# Substitutions at an antibody Fv interface with a Deferribacter anti-sigma factor antagonist

The starting design was an antibody Fv that sat against a largely helical face of an anti-sigma factor antagonist from Deferribacter. All structures and outcomes described here were computed, not measured, and real binding may differ.

Target sequence: MDILRKEENGIITFKVNSLRIDASVVGELKDVVVKDIVEGAKIILDLNNVEYMDSTSLSVLVFFYKEAKQKGAIFKIVTNNDKVLSIFITTGLIRALEIVKDYDEAVKEILEGS

Starting design: VH: QVQLVQSGAEVKKPGESVKVSCKASGYSITYALMHWVRQAPGQGLEWMGWIYAAYDFEQYNEKFKGRVTITADKSTSTAYMELSSLRSEDTAVYYCAREHNDDAYWGQGTTVTVSS VL: DIQMTQSPSSLSASVGDRVTITCKASQNIKDKLAWYQQKPGKAPKLLISSASTLKSGVPSRFSGSGSGTDFTLTISSLQPEDFATYFCQQHRRTTYTFGQGTKVEIK

Co-folded model of the target and the binder:
């Protein structure tokens, strides 16, 4: 799985450059991201290139968000892909997770909330 | 088509706990947010928290954290709210609400009276 | 926390009047706002979602507008069944906040 990590302005961004996230690859995503979910962390998971997620990959997103909340960290998901947004809507995760359509808006929200 | 039926009214003393149930019919509660909202007499609506049962994932209003526990039983399509260390100011009507896909449906409410 | 402030807290109006209720958010909530109607002894009823989307079965005299921090519920011609308390509710983040309510009473 192609995961790019960058850190700018105290915000860590993980960009997933795969079209699909499913059970066969989501363990790698989990291992990479969880290491940065520490107290006070500010994390963006950029899924704009992702077009499909299965139930196992969705559960890992919930795990990241719960871990961040427990540690007083910020975790936001960025995507404007209609297929993935539809999945979040039909599963109800659109209301349970912080999902933002625009990357720059997510950055602005984090900087204003900190 | 969706109906939420809550348990009956409760009379409690300060220091006791109350557990209110909310049974959904017409679908399972697995992929919906099941909210709890209360309303004291003559007052507005106060959000207490939600549960997303698919992942045992809860969110609470910080005002109630430590006193409120929201749970769900997916096999019976029933959500629960338990409020501990009751005080007279906890006298209210307690509502459950199901939120999914930009829609919300509410239970009939459960009156909890806390009096010494 | 995102605070929601409604204005007015109450109003008196006659059947046929145009009624306007405002709701202000302490932070930008985009269009993540709902309007509820509540009659005495009843559960709240969702009228409008996403600031302006009228829910099925809600009369067309109800409308919502606004985005960001300033939102308006309008009843274009008040009917006898519209005398109730109205609440705004935000869901921008994963927590929820209601406005304090606006009671619409018969004049």
């Amino acid at each position: 799985m192609d995961i790019l990590r960058k850190e700018e302005n105290g915000i860590i961004t993980f960009k997933v450059n795969s079209l699909r996230i499913d059970a066969s690859v989501v363990g790698e995503l989990k291992d990479v991201v969880v290491k940065d979910i520490v107290e006070g962390a500010k994390i963006i998971l950029d899924l704009n290139n992702v077009e499909y997620m299965d139930s196992t990959s969705l559960s890992v997103l919930v795990f990241f968000y719960k871990e961040a909340k427990q540690k007083g960290a910020i975790f936001k998901i960025v995507t404007n892909n209609d297929k993935v947004l539809s999945i979040f809507i039909t599963t109800g995760l659109i209301r349970a997770l912080e999902i933002v359509k625009d990357y720059d808006e997510a950055v602005k929200e984090i900087l204003e909330g900190s | 088509q969706v109906q939420l039926v809550q348990s009956g009214a409760e009379v409690k003393k300060p220091g006791e706990s109350v557990k209110v149930s909310c049974k959904a019919s017409g679908y399972s509660i697995t992929y919906a947010l099941m909210h709890w909202v209360r309303q004291a007499p003559g007052q507005g609506l106060e959000w207490m928290g939600w549960i997303y049962a698919a992942y045992d994932f809860e969110q609470y209003n910080e005002k109630f954290k430590g006193r409120v526990t929201i749970t769900a039983d997916k096999s019976t399509s029933t959500a629960y709210m338990e409020l501990s260390s009751l005080r007279s100011e906890d006298t209210a009507v307690y509502y459950c609400a199901r939120e999914h896909n930009d829609d919300a449906y509410w239970g009939q409410g459960t009156t909890v009276t806390v009096s010494s | 926390d995102i605070q929601m402030t409604q204005s007015p807290s109450s109003l008196s109006a006659s059947v046929g009047d145009r009624v306007t209720i405002t709701c202000k958010a302490s932070q930008n909530i985009k269009d993540k706002l709902a309007w509820y109607q509540q009659k005495p002894g009843k559960a709240p009823k969702l009228l409008i979602s996403s600031a302006s989307t009228l829910k099925s079965g809600v009369p067309s005299r109800f409308s919502g507008s606004g985005s960001g921090t300033d939102f308006t519920l309008t009843i274009s011609s008040l009917q006898p069944e519209d005398f109730a308390t109205y609440f705004c509710q935000q869901h921008r983040r994963t927590t929820y906040t209601f406005g304090q309510g606006t009671k619409v009473e018969i004049k």

Numbering runs sequentially along each chain, without an antibody scheme. Binder residues are labelled VH or VL.

In the starting model, VH Tyr52, Tyr55 and Phe57 of CDR-H2 covered a patch including target Val62, Tyr65 and Leu93. Target Arg95 formed salt bridges with VH Glu99 and Asp102 and lay against VH Leu33 and VL His91. VL Lys30 and Arg92 met an acidic edge formed by target Glu105 and Glu109. This design served as the first lead.

## CDR-H2 and neighbouring loops

The first step examined VH p.Tyr55Trp. Predicted binding was greatly diminished. The tyrosine had rested on target Ser59 and Val62, whereas the tryptophan variant could not be placed reliably. The larger indole may not have fitted against this helix.

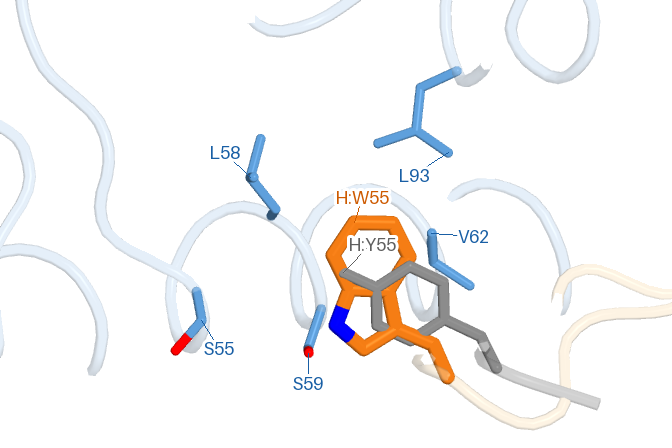
VH p.Tyr55Trp near target Ser59, Val62 and Leu93, with the old side chain in gray, the new one in orange and target residues in blue. Here and below, any dashes link polar atoms that lie close in one sampled model; the text follows the consensus of the predictions, so the two can differ.

The VH p.Asp56Glu variant showed no predicted gain or loss. Aspartate had grazed target Lys66, and glutamate made a backbone hydrogen bond with it. The longer acid formed no salt bridge and was not retained.

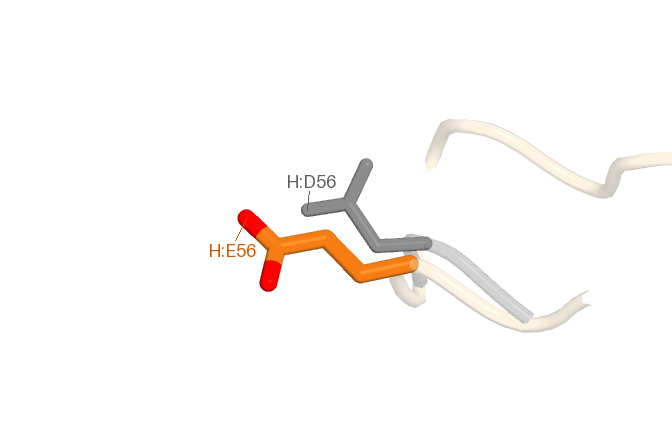
VH p.Asp56Glu, with no target residue near enough to be drawn.

Together, VH p.Tyr52Gly, VH p.Asn101Leu and VL p.Lys30Tyr appeared to impair modelled binding severely. Glycine gave up the packing on target Thr91 and Leu93 and a hydrogen bond to the Thr91 backbone. VL Tyr30 replaced salt bridges to target Glu105 and Glu109 with hydrogen bonds. Either loss could have outweighed the new packing of VH Leu101 on target Ile89.

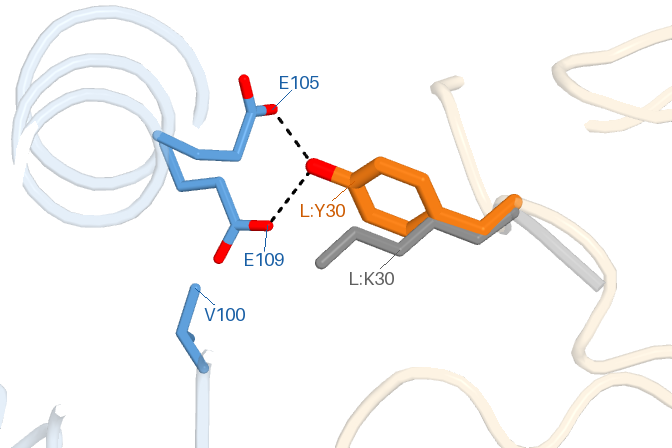
VL p.Lys30Tyr beside target Val100, Glu105 and Glu109.

Modelling VH p.Leu33Val suggested much poorer binding. Leucine in CDR-H1 had leaned on target Arg95, and valine yielded no dependable arrangement of the complex. The shorter, β-branched side chain may have left the arginine unsupported.

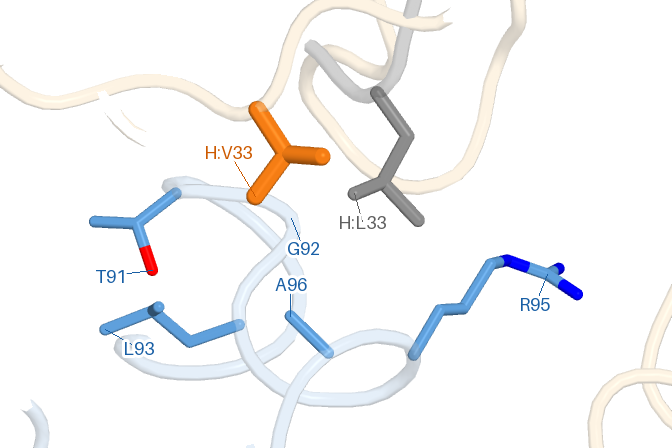
VH p.Leu33Val near target Gly92, Arg95 and Ala96.

With VH p.Gln59Lys in place, the binder was predicted to outbind the current lead, and it took over that role. Glutamine had skimmed target Tyr65 and Lys69, and lysine only brushed Lys69, so local contacts did not explain the gain. Better seating of CDR-H2 may have contributed: VH Tyr52, Tyr55 and Phe57 gained packing on target Gly92, Leu93 and Leu97, respectively, although VL Lys30 lost its bridge to target Glu109.

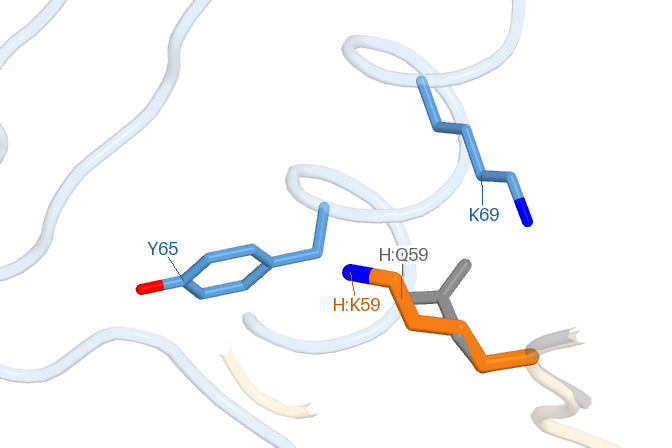
VH p.Gln59Lys beside target Tyr65 and Lys69.

Versus the current lead, VH p.Tyr55Phe was expected to bind about equally well. The ring still covered target Leu58, Ser59, Val62 and Leu93, though a backbone hydrogen bond with target Lys66 disappeared. The hydroxyl seemed dispensable, and the lead was unchanged.

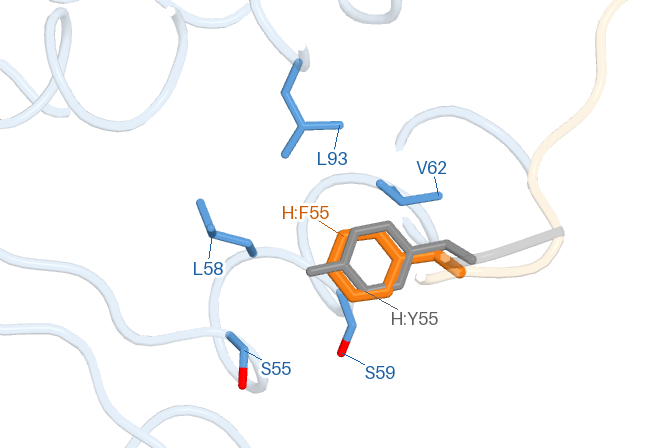
VH p.Tyr55Phe near target Leu58, Ser59, Val62 and Leu93.

The next step combined VH p.Ala54Gly, p.Tyr55Phe and p.Lys59Gln. Predicted binding was diminished. Neither residue at VH 54 held a lasting contact, VH Phe55 kept the ring packing, and VH Gln59 hydrogen-bonded to target Lys69. Since phenylalanine alone had been neutral, the cost probably came from reversing the lysine substitution, from glycine loosening the loop, or from both.

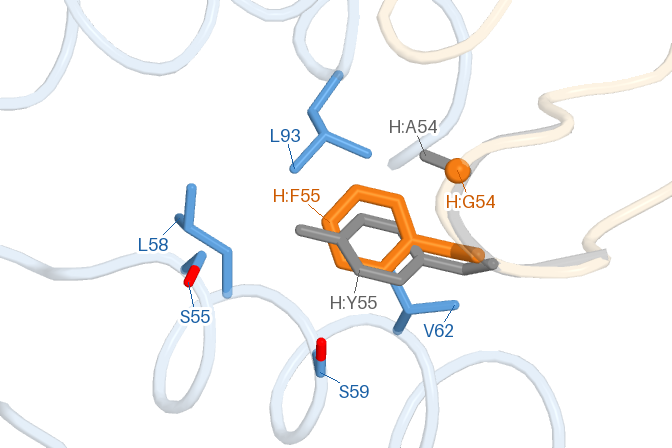
VH p.Tyr55Phe and p.Ala54Gly near target Leu58, Val62 and Leu93.

## The VL loops and the surroundings of target Arg95

The VL p.Lys30Asn variant was predicted to bind far worse and was dropped. In the current lead, this CDR-L1 lysine only lightly contacted target Glu105 and Glu109. Asparagine gained a hydrogen bond to Glu105, but VL Arg93 lost its links to target Glu109 and Ser114, and VH Tyr52 left target Gly92. Positive charge may have helped align the Fv on this acidic edge.

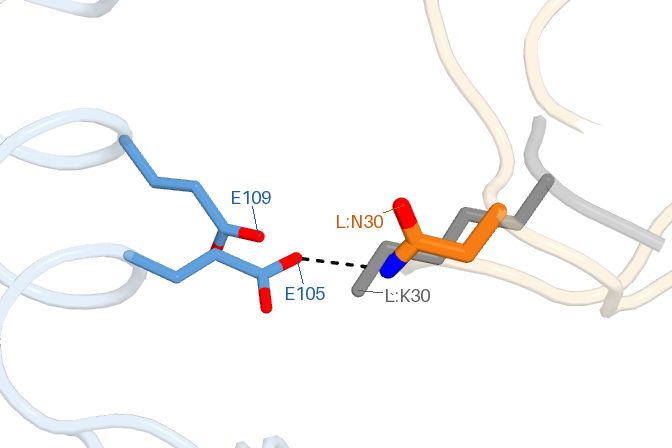
VL p.Lys30Asn beside target Glu105 and Glu109.

The combination of VH p.Tyr55Phe, VH p.Glu99Asp and VL p.His91Trp appeared to improve modelled binding, and all three were carried forward. VH Phe55 preserved the tyrosine's contacts, and VH Asp99 kept the salt bridge to target Arg95. VL Trp91 lost histidine's hydrogen bond but packed against that arginine, as VL Thr94 now also did. VL Lys30 regained its bridge to target Glu109. A snugger pocket for the arginine was plausible, but no single substitution could be credited.

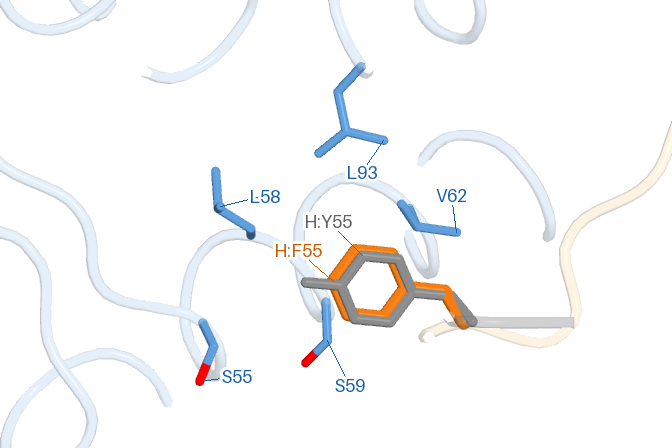
VH p.Tyr55Phe near target Ser55, Leu58, Val62 and Leu93.

Modelling VL p.Trp91Phe suggested much weaker binding. Both rings packed on target Arg95, so the contacts offered little explanation. The broader, more electron-rich indole may have suited the arginine's flat, charged end better.

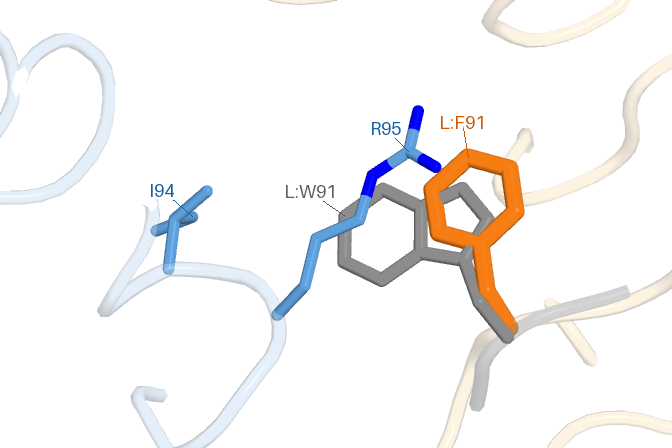
VL p.Trp91Phe beside target Ile94 and Arg95.

With VH p.Leu33Tyr in place, the binder was predicted to fall far short of the current lead. The leucine's packing on target Arg95 gave way to a complex with no trustworthy placement. Taken with the valine result, this implied a site sensitive to both size and shape.

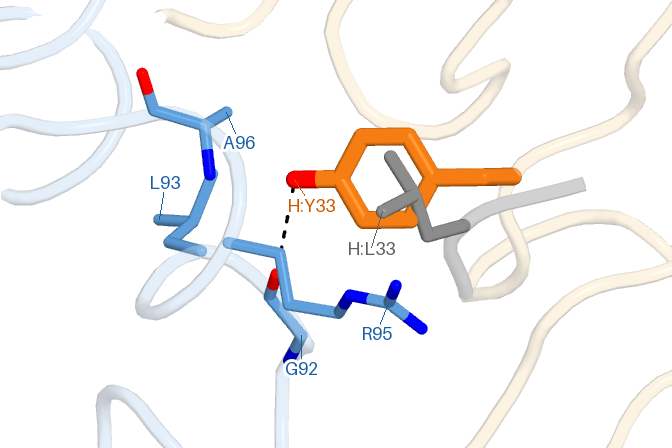
VH p.Leu33Tyr near target Gly92, Leu93, Arg95 and Ala96.

Versus the current lead, VH p.Tyr52Trp with VL p.Thr94Ser and VL p.Tyr96Val was expected to bind worse. VH Trp52 kept the tyrosine's contacts and reached target Val62, but VH Phe55 lost target Leu58 and Leu93, perhaps through crowding. VL Ser94 hydrogen-bonded to the backbone of target Ala96 while giving up packing on Arg95 and Leu97. VL Val96 and VH Leu33 also lost touch with the arginine. The individual effects could not be separated.

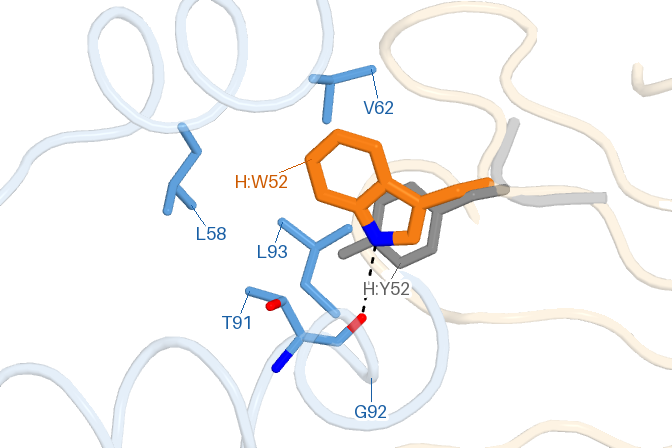
VH p.Tyr52Trp near target Val62, Thr91 and Leu93.

## The VH face over the target helices

VH p.Tyr52Leu was then examined alone. Predicted binding was enhanced, and this variant became the current lead. Leucine forfeited the hydrogen bond to the target Thr91 backbone and packed on target Gly92 and Leu93. VH Tyr31 and Phe55 gained packing on target Thr91, and VH Leu33 on target Gly92. A compact hydrophobic side chain may have let its neighbours settle closer while still filling space that glycine would leave empty.

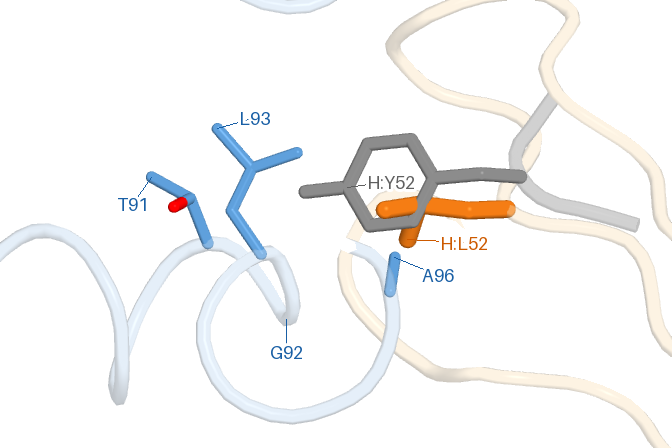
VH p.Tyr52Leu near target Thr91, Gly92 and Leu93.

The variant carrying VH p.Tyr31Phe, p.Trp50Tyr and p.Asp102Glu was predicted to bind worse and was set aside. The new rings at VH 31 and 50 still met target Thr91 and Ala96, respectively, but VH Glu102 lost the aspartate's salt bridge to target Arg95, and VH Phe57 left target Leu97. The broken bridge was a plausible cause, though it was not tested separately.

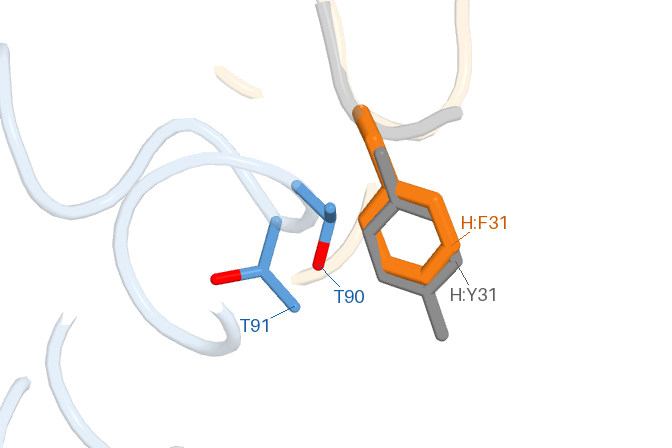
VH p.Tyr31Phe beside target Thr90 and Thr91.

VH p.Lys59Glu appeared to have little effect on modelled binding and was not adopted. Lysine had hydrogen-bonded to target Tyr65 while lying near the like charge of target Lys69. Glutamate formed a salt bridge with Lys69 instead. The trade seemed even, arguing against a preference for either sign of charge.

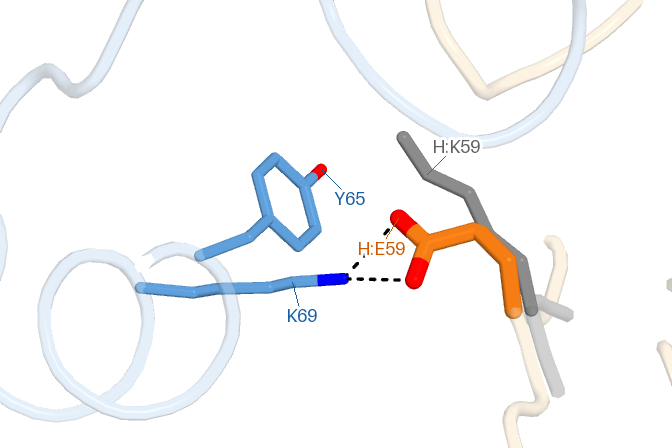
VH p.Lys59Glu beside target Tyr65 and Lys69.

Modelling VH p.Phe57Trp with VL p.Thr94Lys and VL p.Tyr96Asp suggested essentially unchanged binding, so the current lead stood. VH Trp57 kept the phenylalanine's contacts and added target Leu93, which VH Leu52 lost. Neither new VL residue engaged the target steadily, removing the threonine's packing on target Arg95, Ala96 and Leu97. Gains and losses may have cancelled.

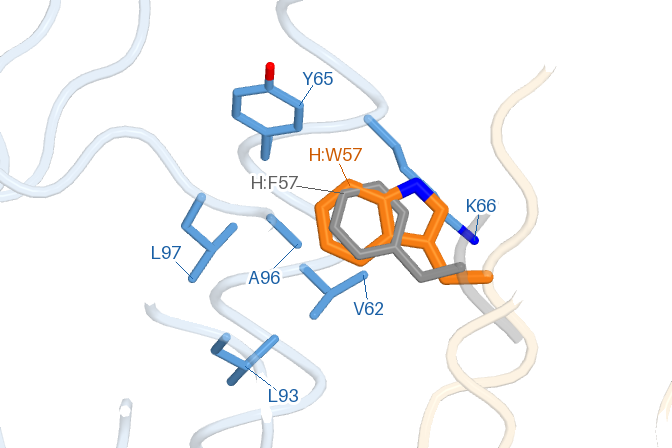
VH p.Phe57Trp near target Val62, Tyr65, Leu93 and Leu97.

## The resulting interface

The best design carried VH p.Tyr52Leu, p.Tyr55Phe, p.Gln59Lys and p.Glu99Asp, together with VL p.His91Trp. It was predicted to bind far better than the starting design, with a confidently modelled interface.

Final design: VH: QVQLVQSGAEVKKPGESVKVSCKASGYSITYALMHWVRQAPGQGLEWMGWILAAFDFEKYNEKFKGRVTITADKSTSTAYMELSSLRSEDTAVYYCARDHNDDAYWGQGTTVTVSS VL: DIQMTQSPSSLSASVGDRVTITCKASQNIKDKLAWYQQKPGKAPKLLISSASTLKSGVPSRFSGSGSGTDFTLTISSLQPEDFATYFCQQWRRTTYTFGQGTKVEIK

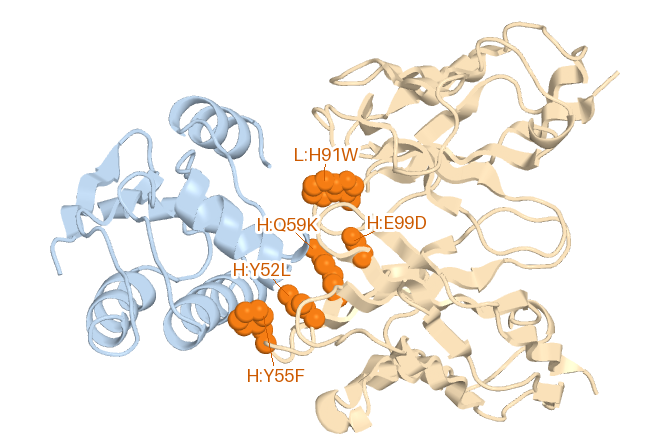
The whole final complex, with the target in pale blue, the binder in pale orange and side chains that differ from the start as orange spheres.

The predictions favored enclosing target Arg95 with leucine at VH 33, tryptophan at VL 91 and acids at VH 99 and 102, both aspartate in the best design. Over the hydrophobic patch around target Val62 and Leu93, they favored leucine at VH 52, phenylalanine or tyrosine at VH 55, and an aromatic ring at VH 57. Lysine at VL 30 suited the target's acidic edge, while VH 59 accepted either lysine or glutamate.

The models argued against valine or tyrosine at VH 33, tryptophan at VH 55, phenylalanine at VL 91 and asparagine at VL 30. Glycine or tryptophan at VH 52 and glutamate at VH 102 were suspect only as parts of combinations. Overall, the predictions favored closely fitted side chains, and an added hydrogen bond or salt bridge did not by itself ensure a gain.